# Mutating a minibinder against an archaeal NikR domain

A tryptophan sits beside a proline at the start of a target helix, offering a binder a broad ring to lean on. The target is an archaeal protein containing the nickel-binding C-terminal domain of the transcription factor NikR.

Target sequence: MSLSEENVADLDRIQGTYGLGGRSEAVRAAIASAMSEIQDMENLEGLVEGVLITIKRDHADPWMSVIQAKHTGAIKTQLHSHLKNHKCLEVMIISCEASELQDMLREIEAAGKADYIRFVSG

Starting binder, 87 residues: SKRARIIRYLEELAEIAEKEKYSKKDMQRLLQIFYILLGMLDDEDIARRVRKVIREFKKVSKKDRERVLELVSAVIELFVEYFKKQQ

Predicted complex (target, then binder):
């Protein structure tokens, strides 16, 4: 097993956060958490409603704007706010088919500008 | 469809604007796309606001990447607004 020093530090944080007995247990917990997130996305069916939250470093993000243009029917309301250190918060109220939400999430990830992406189901 | 053509132009704008450095041809193409998109608008308020962005863009140096990104994003955001008005 080959782990970077950064990955080891992340595992130690996971171990501490969840009260786990060691690094092996922390690895298993991280995998289980990631698989649970994948399964939750795969289990989305039909119409979904919720809040999509993104944080990005740059105020001007043409790709985010293109994604919003492509998915205007899915986005009921959006709110843009400036945070510290040139970070920008985007909050989008979503109502759409689950497959469209999954497309949006893939497109946001592929653009690579978001430091944080979260969907909270309503 | 008209919407699909618009989106392809918006994608090209974003692709060019995300470059680390702009050529003279890049700046010319951005401006060309702005005029193409302007010609596709049937909403006078949105068109007037796009023309304002175009006027600002003509003053921008290709070396001012931050400003190019801001103006390109502003045009794309106007098209988000345009599409929402049509729903």
């Amino acid at each position: 097993m080959s782990l970077s020093e950064e990955n080891v530090a992340d595992l130690d944080r996971i171990q501490g956060t969840y009260g786990l007995g060691g690094r092996s247990e922390a690895v298993r917990a991280a995998i289980a958490s990631a698989m649970s997130e994948i399964q939750d996305m795969e289990n989305l069916e039909g119409l979904v409603e919720g809040v999509l939250i993104t944080i990005k470093r740059d105020h001007a993000d043409p790709w985010m704007s293109v994604i919003q243009a492509k998915h205007t029917g899915a986005i009921k309301t959006q709110l843009h706010s400036h945070l510290k250190n040139h970070k920008c918060l985007e909050v989008m109220i979503i109502s759409c088919e689950a497959s469209e939400l999954q497309d949006m999430l893939r497109e946001i990830e592929a653009a690579g500008k978001a430091d944080y992406i979260r969907f909270v189901s309503g | 469809s008209k919407r699909a053509r618009i989106i392809r132009y918006l994608e090209e704008l974003a692709e060019i604007a995300e470059k680390e450095k702009y050529s003279k041809k890049d700046m010319q193409r951005l401006l060309q796309i702005f005029y193409i998109l302007l010609g596709m608008l049937d909403d006078e308020d949105i068109a007037r606001r796009v023309r304002k962005v175009i006027r600002e863009f003509k003053k921008v140096s290709k070396k001012d990447r931050e400003r190019v990104l801001e103006l390109v994003s502003a045009v794309i955001e106007l098209f988000v607004e345009y599409f929402k008005k049509q729903q």

Binder helices 1 and 4 lie against the target helix that begins with P62 and W63. Each mutant is compared with the parent, the best design so far, and all mutations are in the binder. However believable, the structures and binding effects here are computed, not measured.

## A to W at position 14, L to R at position 69

Binder A14 nestles against target P62 and W63, and binder L69 also meets P62. What do larger side chains do here?

Result: Predicted affinity falls sharply, with no reliable binding pose. Crowding around P62 is plausible, though either mutation could be responsible.

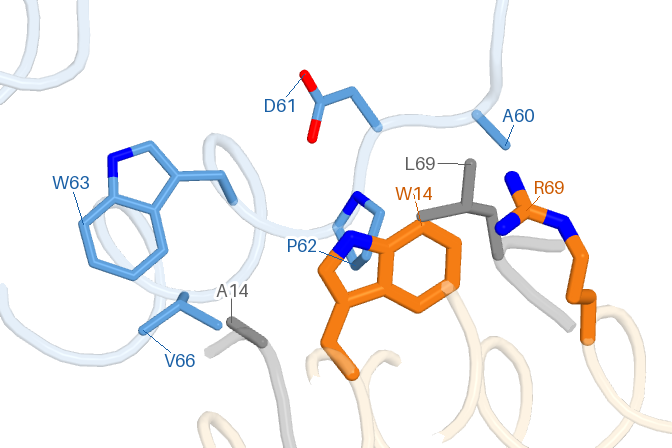
Positions 14 (A to W) and 69 (L to R), old side chains gray and new orange, with target P62 and W63 in blue. Each close-up shows one of several predicted models, with close polar atoms joined by dashes; the text follows the consensus of the predictions, so the two can differ.

## E to Y at position 77

Binder E77 only grazes target S65. How does an aromatic ring compare?

Result: The mutant comes out far behind in the prediction, without a dependable pose. Tyrosine may be too bulky or rigid beside the target helix.

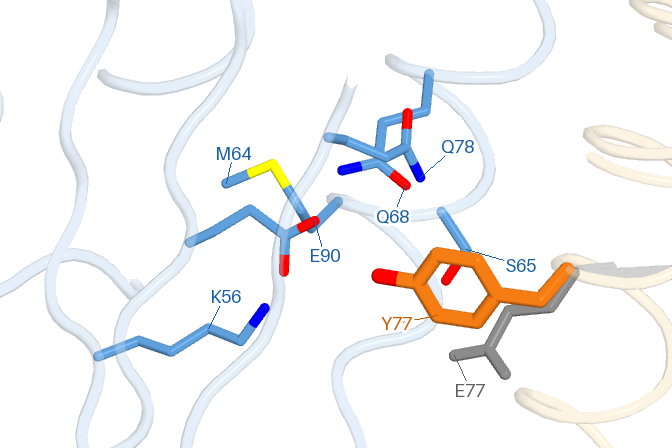
E to Y at position 77, with target S65, Q68 and Q78.

## E to K at position 70

Binder E70 makes only glancing contact with target A60. Does reversing its charge matter?

Result: Predicted affinity is much lower, and no convincing complex forms. So faint a contact does not explain the loss.

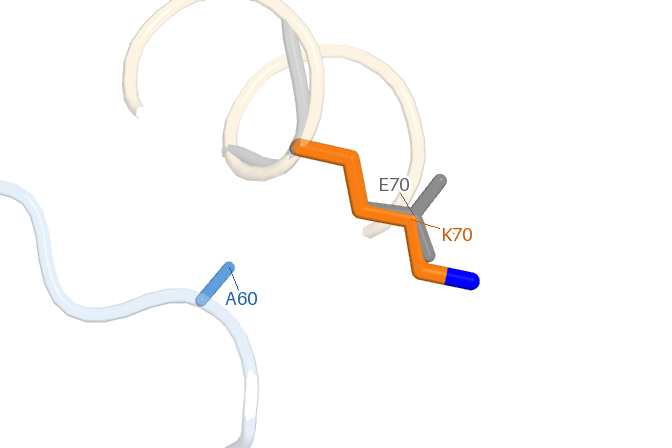
E to K at position 70, with target A60.

## E to T at position 18

Binder E18 rests on target W63 and forms a salt bridge with target K113, but lies near the negative target D61. What happens with a short, neutral residue?

Result: Predicted affinity rises, and this mutant becomes the parent. T18 fits against both P62 and W63. Relief from repulsion and the added packing probably outweigh the lost salt bridge.

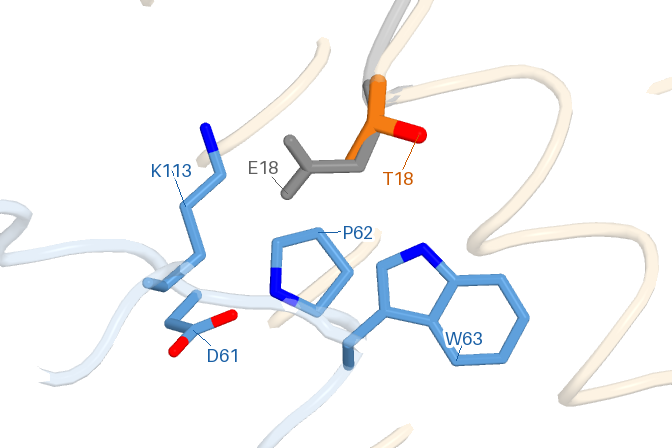
E to T at position 18, with target D61, P62, W63 and K113.

## S to W at position 73

Binder S73 brushes target A60, D61 and P62. How does the largest side chain fare there?

Result: Predicted affinity falls steeply, leaving the pose uncertain. There is probably too little room where the target's loop enters its helix.

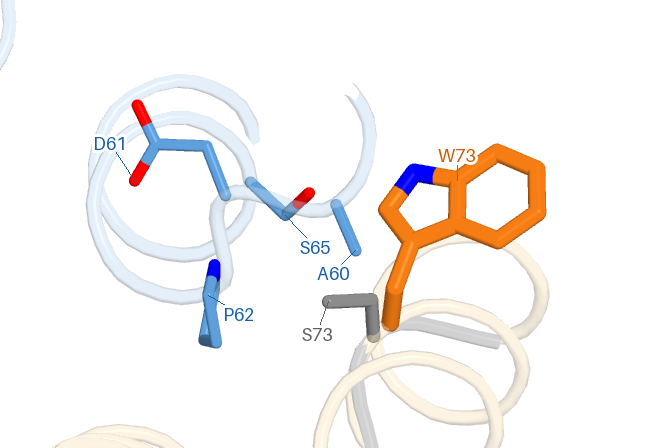
S to W at position 73, with target A60, D61, P62 and S65.

## E to P at position 15, K to G at position 84

Binder E15 skims target W63, while binder K84 leans on target T72. What follows when both are replaced?

Result: In the prediction, the pair comes out far behind, with no settled pose. Proline and glycine both tend to destabilize helices, so either could disturb the binding face.

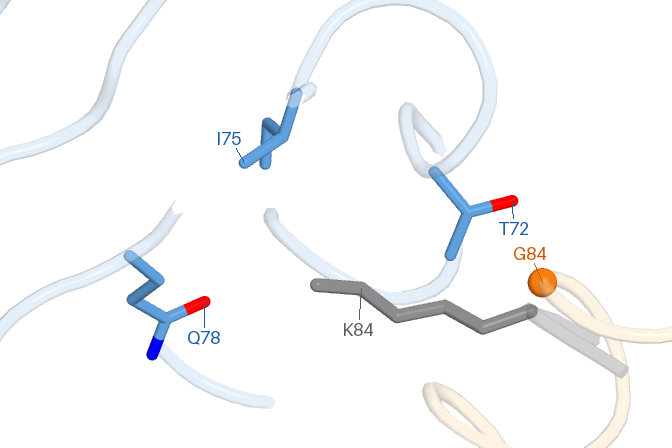
K to G at position 84, with target T72, I75 and Q78.

## K to L at position 62

Binder K62 sits in a loop and has no lasting contact with the target. Does leucine make a difference?

Result: Predicted affinity is about the same, and the parent stays. Leucine does not engage the target either, which likely explains why.

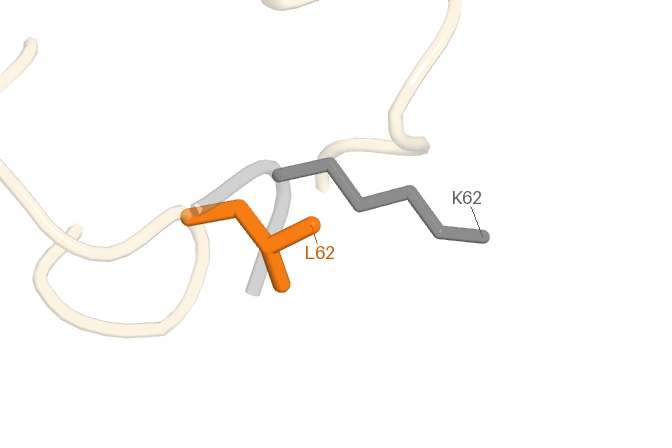
K to L at binder position 62.

## A to W at position 14, S to I at position 73

Binder A14 contacts target P62 and W63, and binder S73 lightly meets target A60, D61 and P62. What does more hydrophobic bulk do?

Result: Predicted affinity is far lower, and the binder has no clear placement. Both mutants carrying W14 fare badly, suggesting a tight space, but neither isolates that mutation.

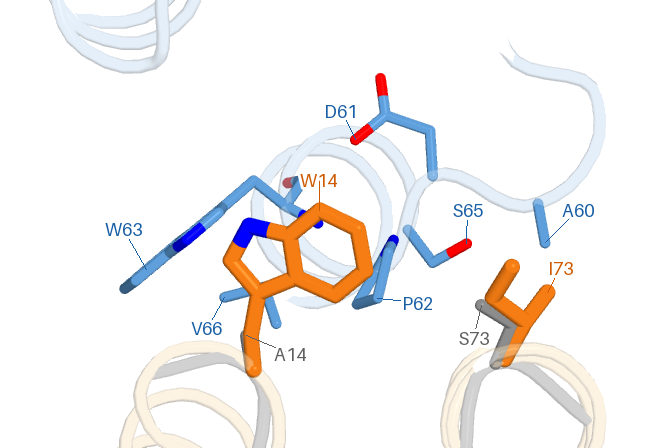
Positions 14 (A to W) and 73 (S to I), with target A60, P62 and W63.

## K to N at position 84

Binder K84 lies against target T72. How does a shorter, uncharged side chain compare?

Result: The two finish roughly level in the prediction, so K84 remains. N84 scarcely reaches T72, suggesting that neither this packing nor the charge is essential.

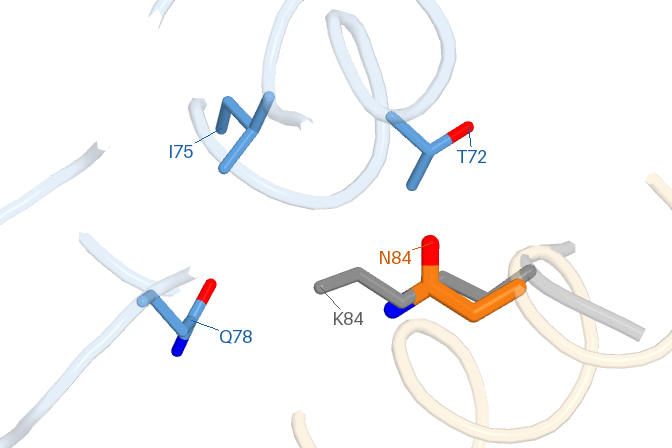
K to N at position 84, with target T72, I75 and Q78.

## L to Y at position 69

Binder L69 presses on target P62. What if a ring takes its place?

Result: Predicted affinity falls. Y69 contacts target A60 and P62, but binder T18 loses its contact with P62. The ring may shift how the two binder helices share that proline.

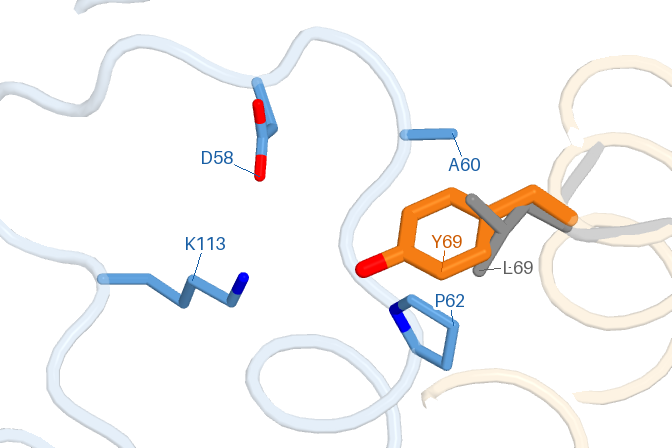
L to Y at position 69, with target A60 and P62.

## E to H at position 11, A to R at position 14

Binder E11 lies along target W63 and forms a salt bridge with target K70, while binder A14 meets target P62 and W63. How do histidine and arginine fare?

Result: They come out well behind in the prediction, with no trustworthy pose. A lost salt bridge, crowding at position 14, or both could account for the large drop.

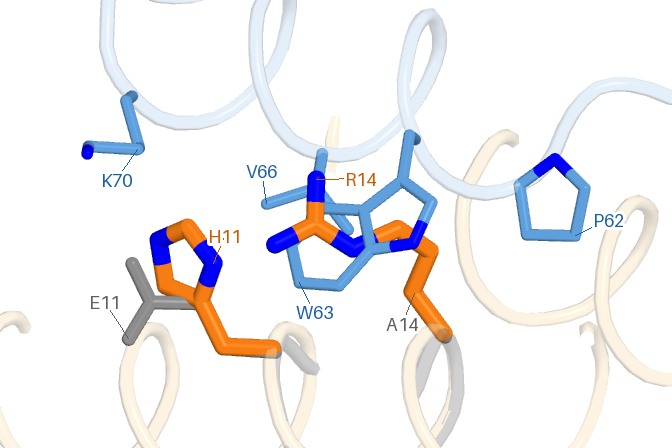
Positions 11 (E to H) and 14 (A to R), with target P62, W63 and K70.

## E to Y at position 15

Binder E15 just reaches target W63. What does tyrosine do beside that ring?

Result: Predicted affinity holds about steady, and the mutation is not kept. Y15 also only skims W63. Binder T18 gains a hydrogen bond to W63, without evident benefit.

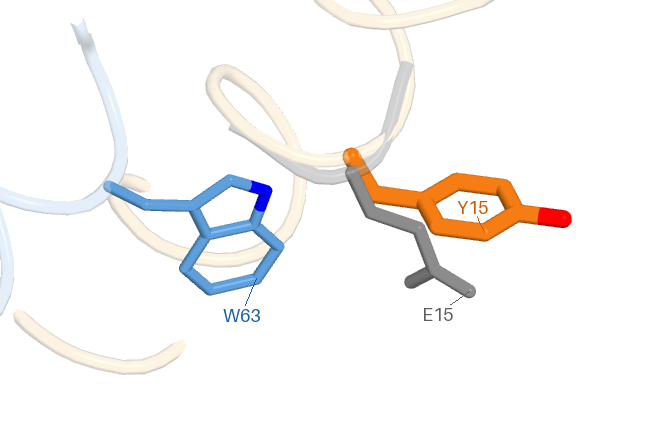
E to Y at position 15, with target W63.

## E to Q at position 77

Binder E77 has little contact with target S65. Does it matter if the acid becomes an amide?

Result: Predicted affinity is higher, making this the new parent. Q77 rests on S65 and hydrogen bonds to target S65, Q68 and Q78. Slimmer than tyrosine and able to donate hydrogen bonds, unlike glutamate, it seems to suit this polar patch.

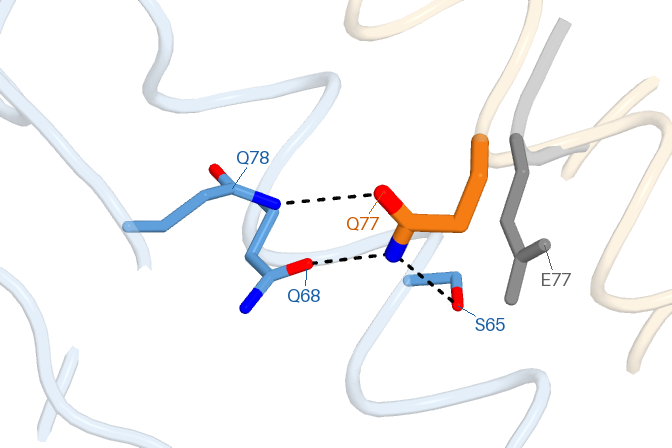
E to Q at position 77, with target S65, Q68 and Q78.

## E to D at position 11

Binder E11 touches target W63 and pairs with target K70. What happens with the same charge on a chain one carbon shorter?

Result: Predicted affinity falls a long way, and no reliable pose emerges. Glutamate's length is probably needed to serve both partners.

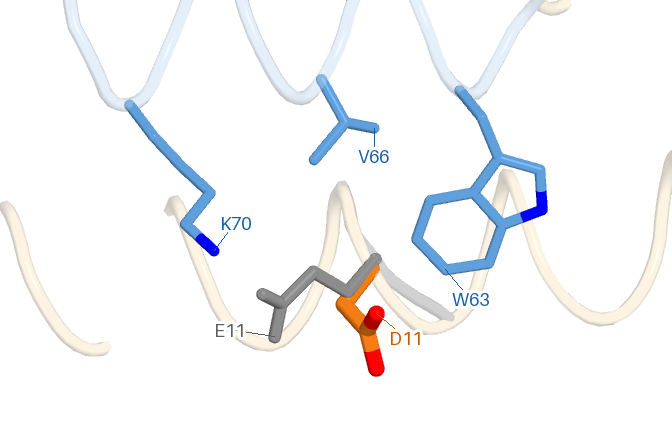
E to D at position 11, with target W63, V66 and K70.

## S to D at position 73, V to Y at position 80

Binder S73 grazes target A60, D61, P62 and S65, and binder V80 sits on target Q68 and A69. What do an acid and a ring do together?

Result: This mutant comes out ahead in the prediction and becomes the parent. D73 contacts A60 and P62 and hydrogen bonds to S65. Y80 keeps valine's partners and adds target T72 and Q78, while binder I7 gains target A69. Hydrogen bonds from binder R3 to T72 and binder Q77 to Q78 disappear. Broader coverage likely outweighs these losses, but neither mutation can be credited alone.

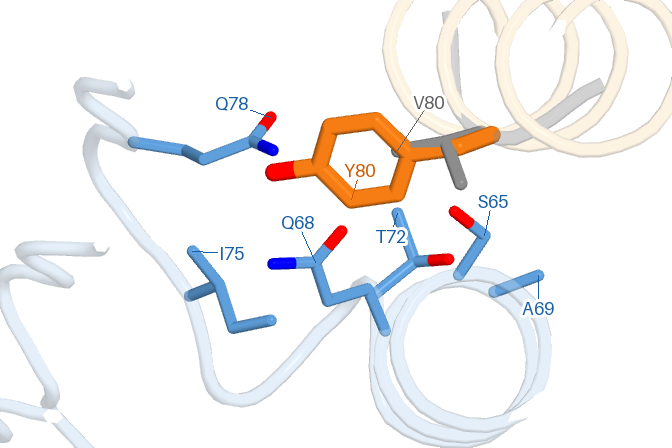
V to Y at position 80, with target Q68, A69, T72 and Q78.

## K to R at position 84

In this parent, binder K84 meets target T72 and hydrogen bonds to the backbone of target I75. How does arginine compare?

Result: Predicted affinity barely moves, and the parent stands. R84 keeps both contacts and adds a backbone hydrogen bond at target K76, while binder Q87 loses its own at T72. The changes may cancel.

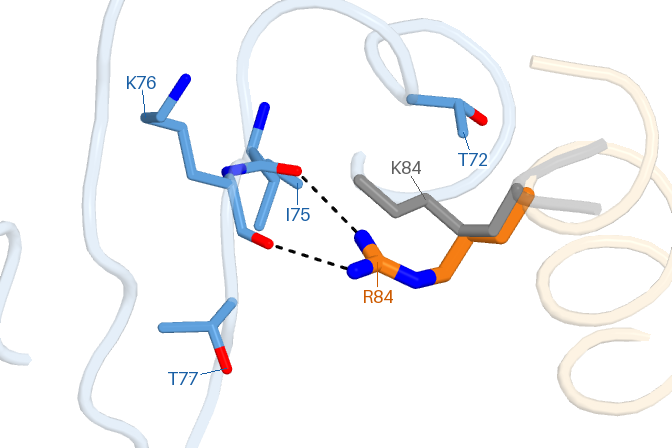
K to R at position 84, with target T72, I75 and K76.

## R to D at position 3, V to F at position 72

Binder R3 hydrogen bonds to the backbone of target A69 and K70, and binder V72 touches target P62. What comes of reversing one's charge and enlarging the other?

Result: Predicted affinity is much lower, with the pose unresolved. Aspartate cannot donate arginine's hydrogen bonds, and phenylalanine may crowd P62; either could be the cause.

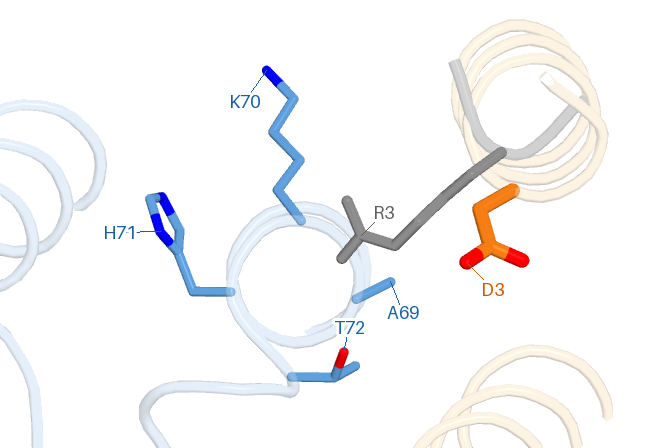
R to D at position 3, with target A69, K70 and T72.

## I to D at position 7, E to L at position 11

Binder I7 covers target A69 and K70, and binder E11 engages target W63 and K70. What if the acidic and hydrophobic positions trade places?

Result: The swap comes out far behind in the prediction. L11 still touches W63 but forms no salt bridge, and D7 finds no stable partner. Binder R3, T18 and Q87 each lose a contact too, suggesting that the interface loosens along its length.

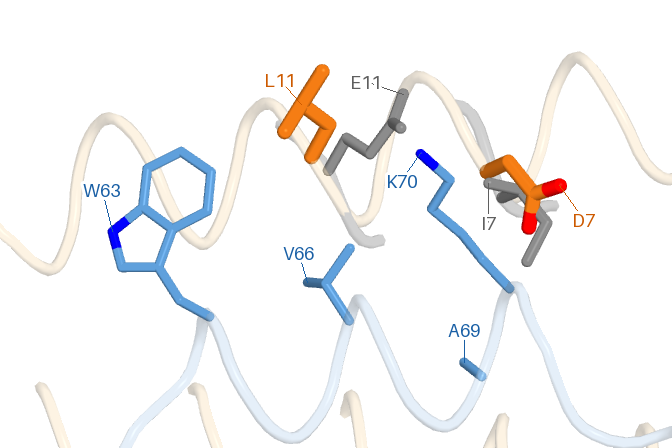
Positions 7 (I to D) and 11 (E to L), with target W63, A69 and K70.

## The final design and what the target wants

The best design carries E to T at position 18, S to D at position 73, E to Q at position 77 and V to Y at position 80. Its predicted affinity is far higher than the starting binder's, and its interface is modelled with confidence.

Final sequence: SKRARIIRYLEELAEIATKEKYSKKDMQRLLQIFYILLGMLDDEDIARRVRKVIREFKKVSKKDRERVLELVDAVIQLFYEYFKKQQ

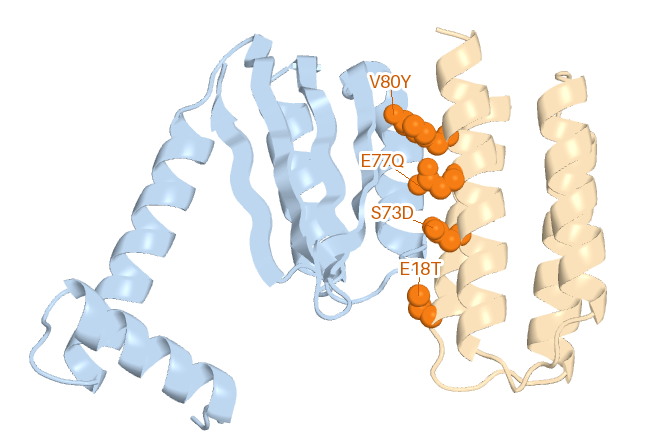
The final complex, target pale blue and binder pale orange, with side chains that differ from the start as orange spheres.

On binder helix 1, the predictions favor a hydrogen bond donor at R3, a hydrophobic I7, and a full-length E11 spanning target W63 and K70. Beside target P62 and W63, they favor a small A14 and a neutral T18. Evidence for positions 3, 7 and 14 comes only from contacts and double mutants.

On helix 4, they favor aliphatic L69, V72 and the untested I76 around target P62, with polar D73 and Q77 bonding to target S65. Aromatic Y80 and the untested F83 cover target A69 and T72. Binder positions 15, 62 and 84 tolerate some change.

The predictions argue against bulky side chains around target P62, tyrosine at binder position 77, lysine at 70, a shorter acid at 11 and, less certainly, proline or glycine within the binding helices.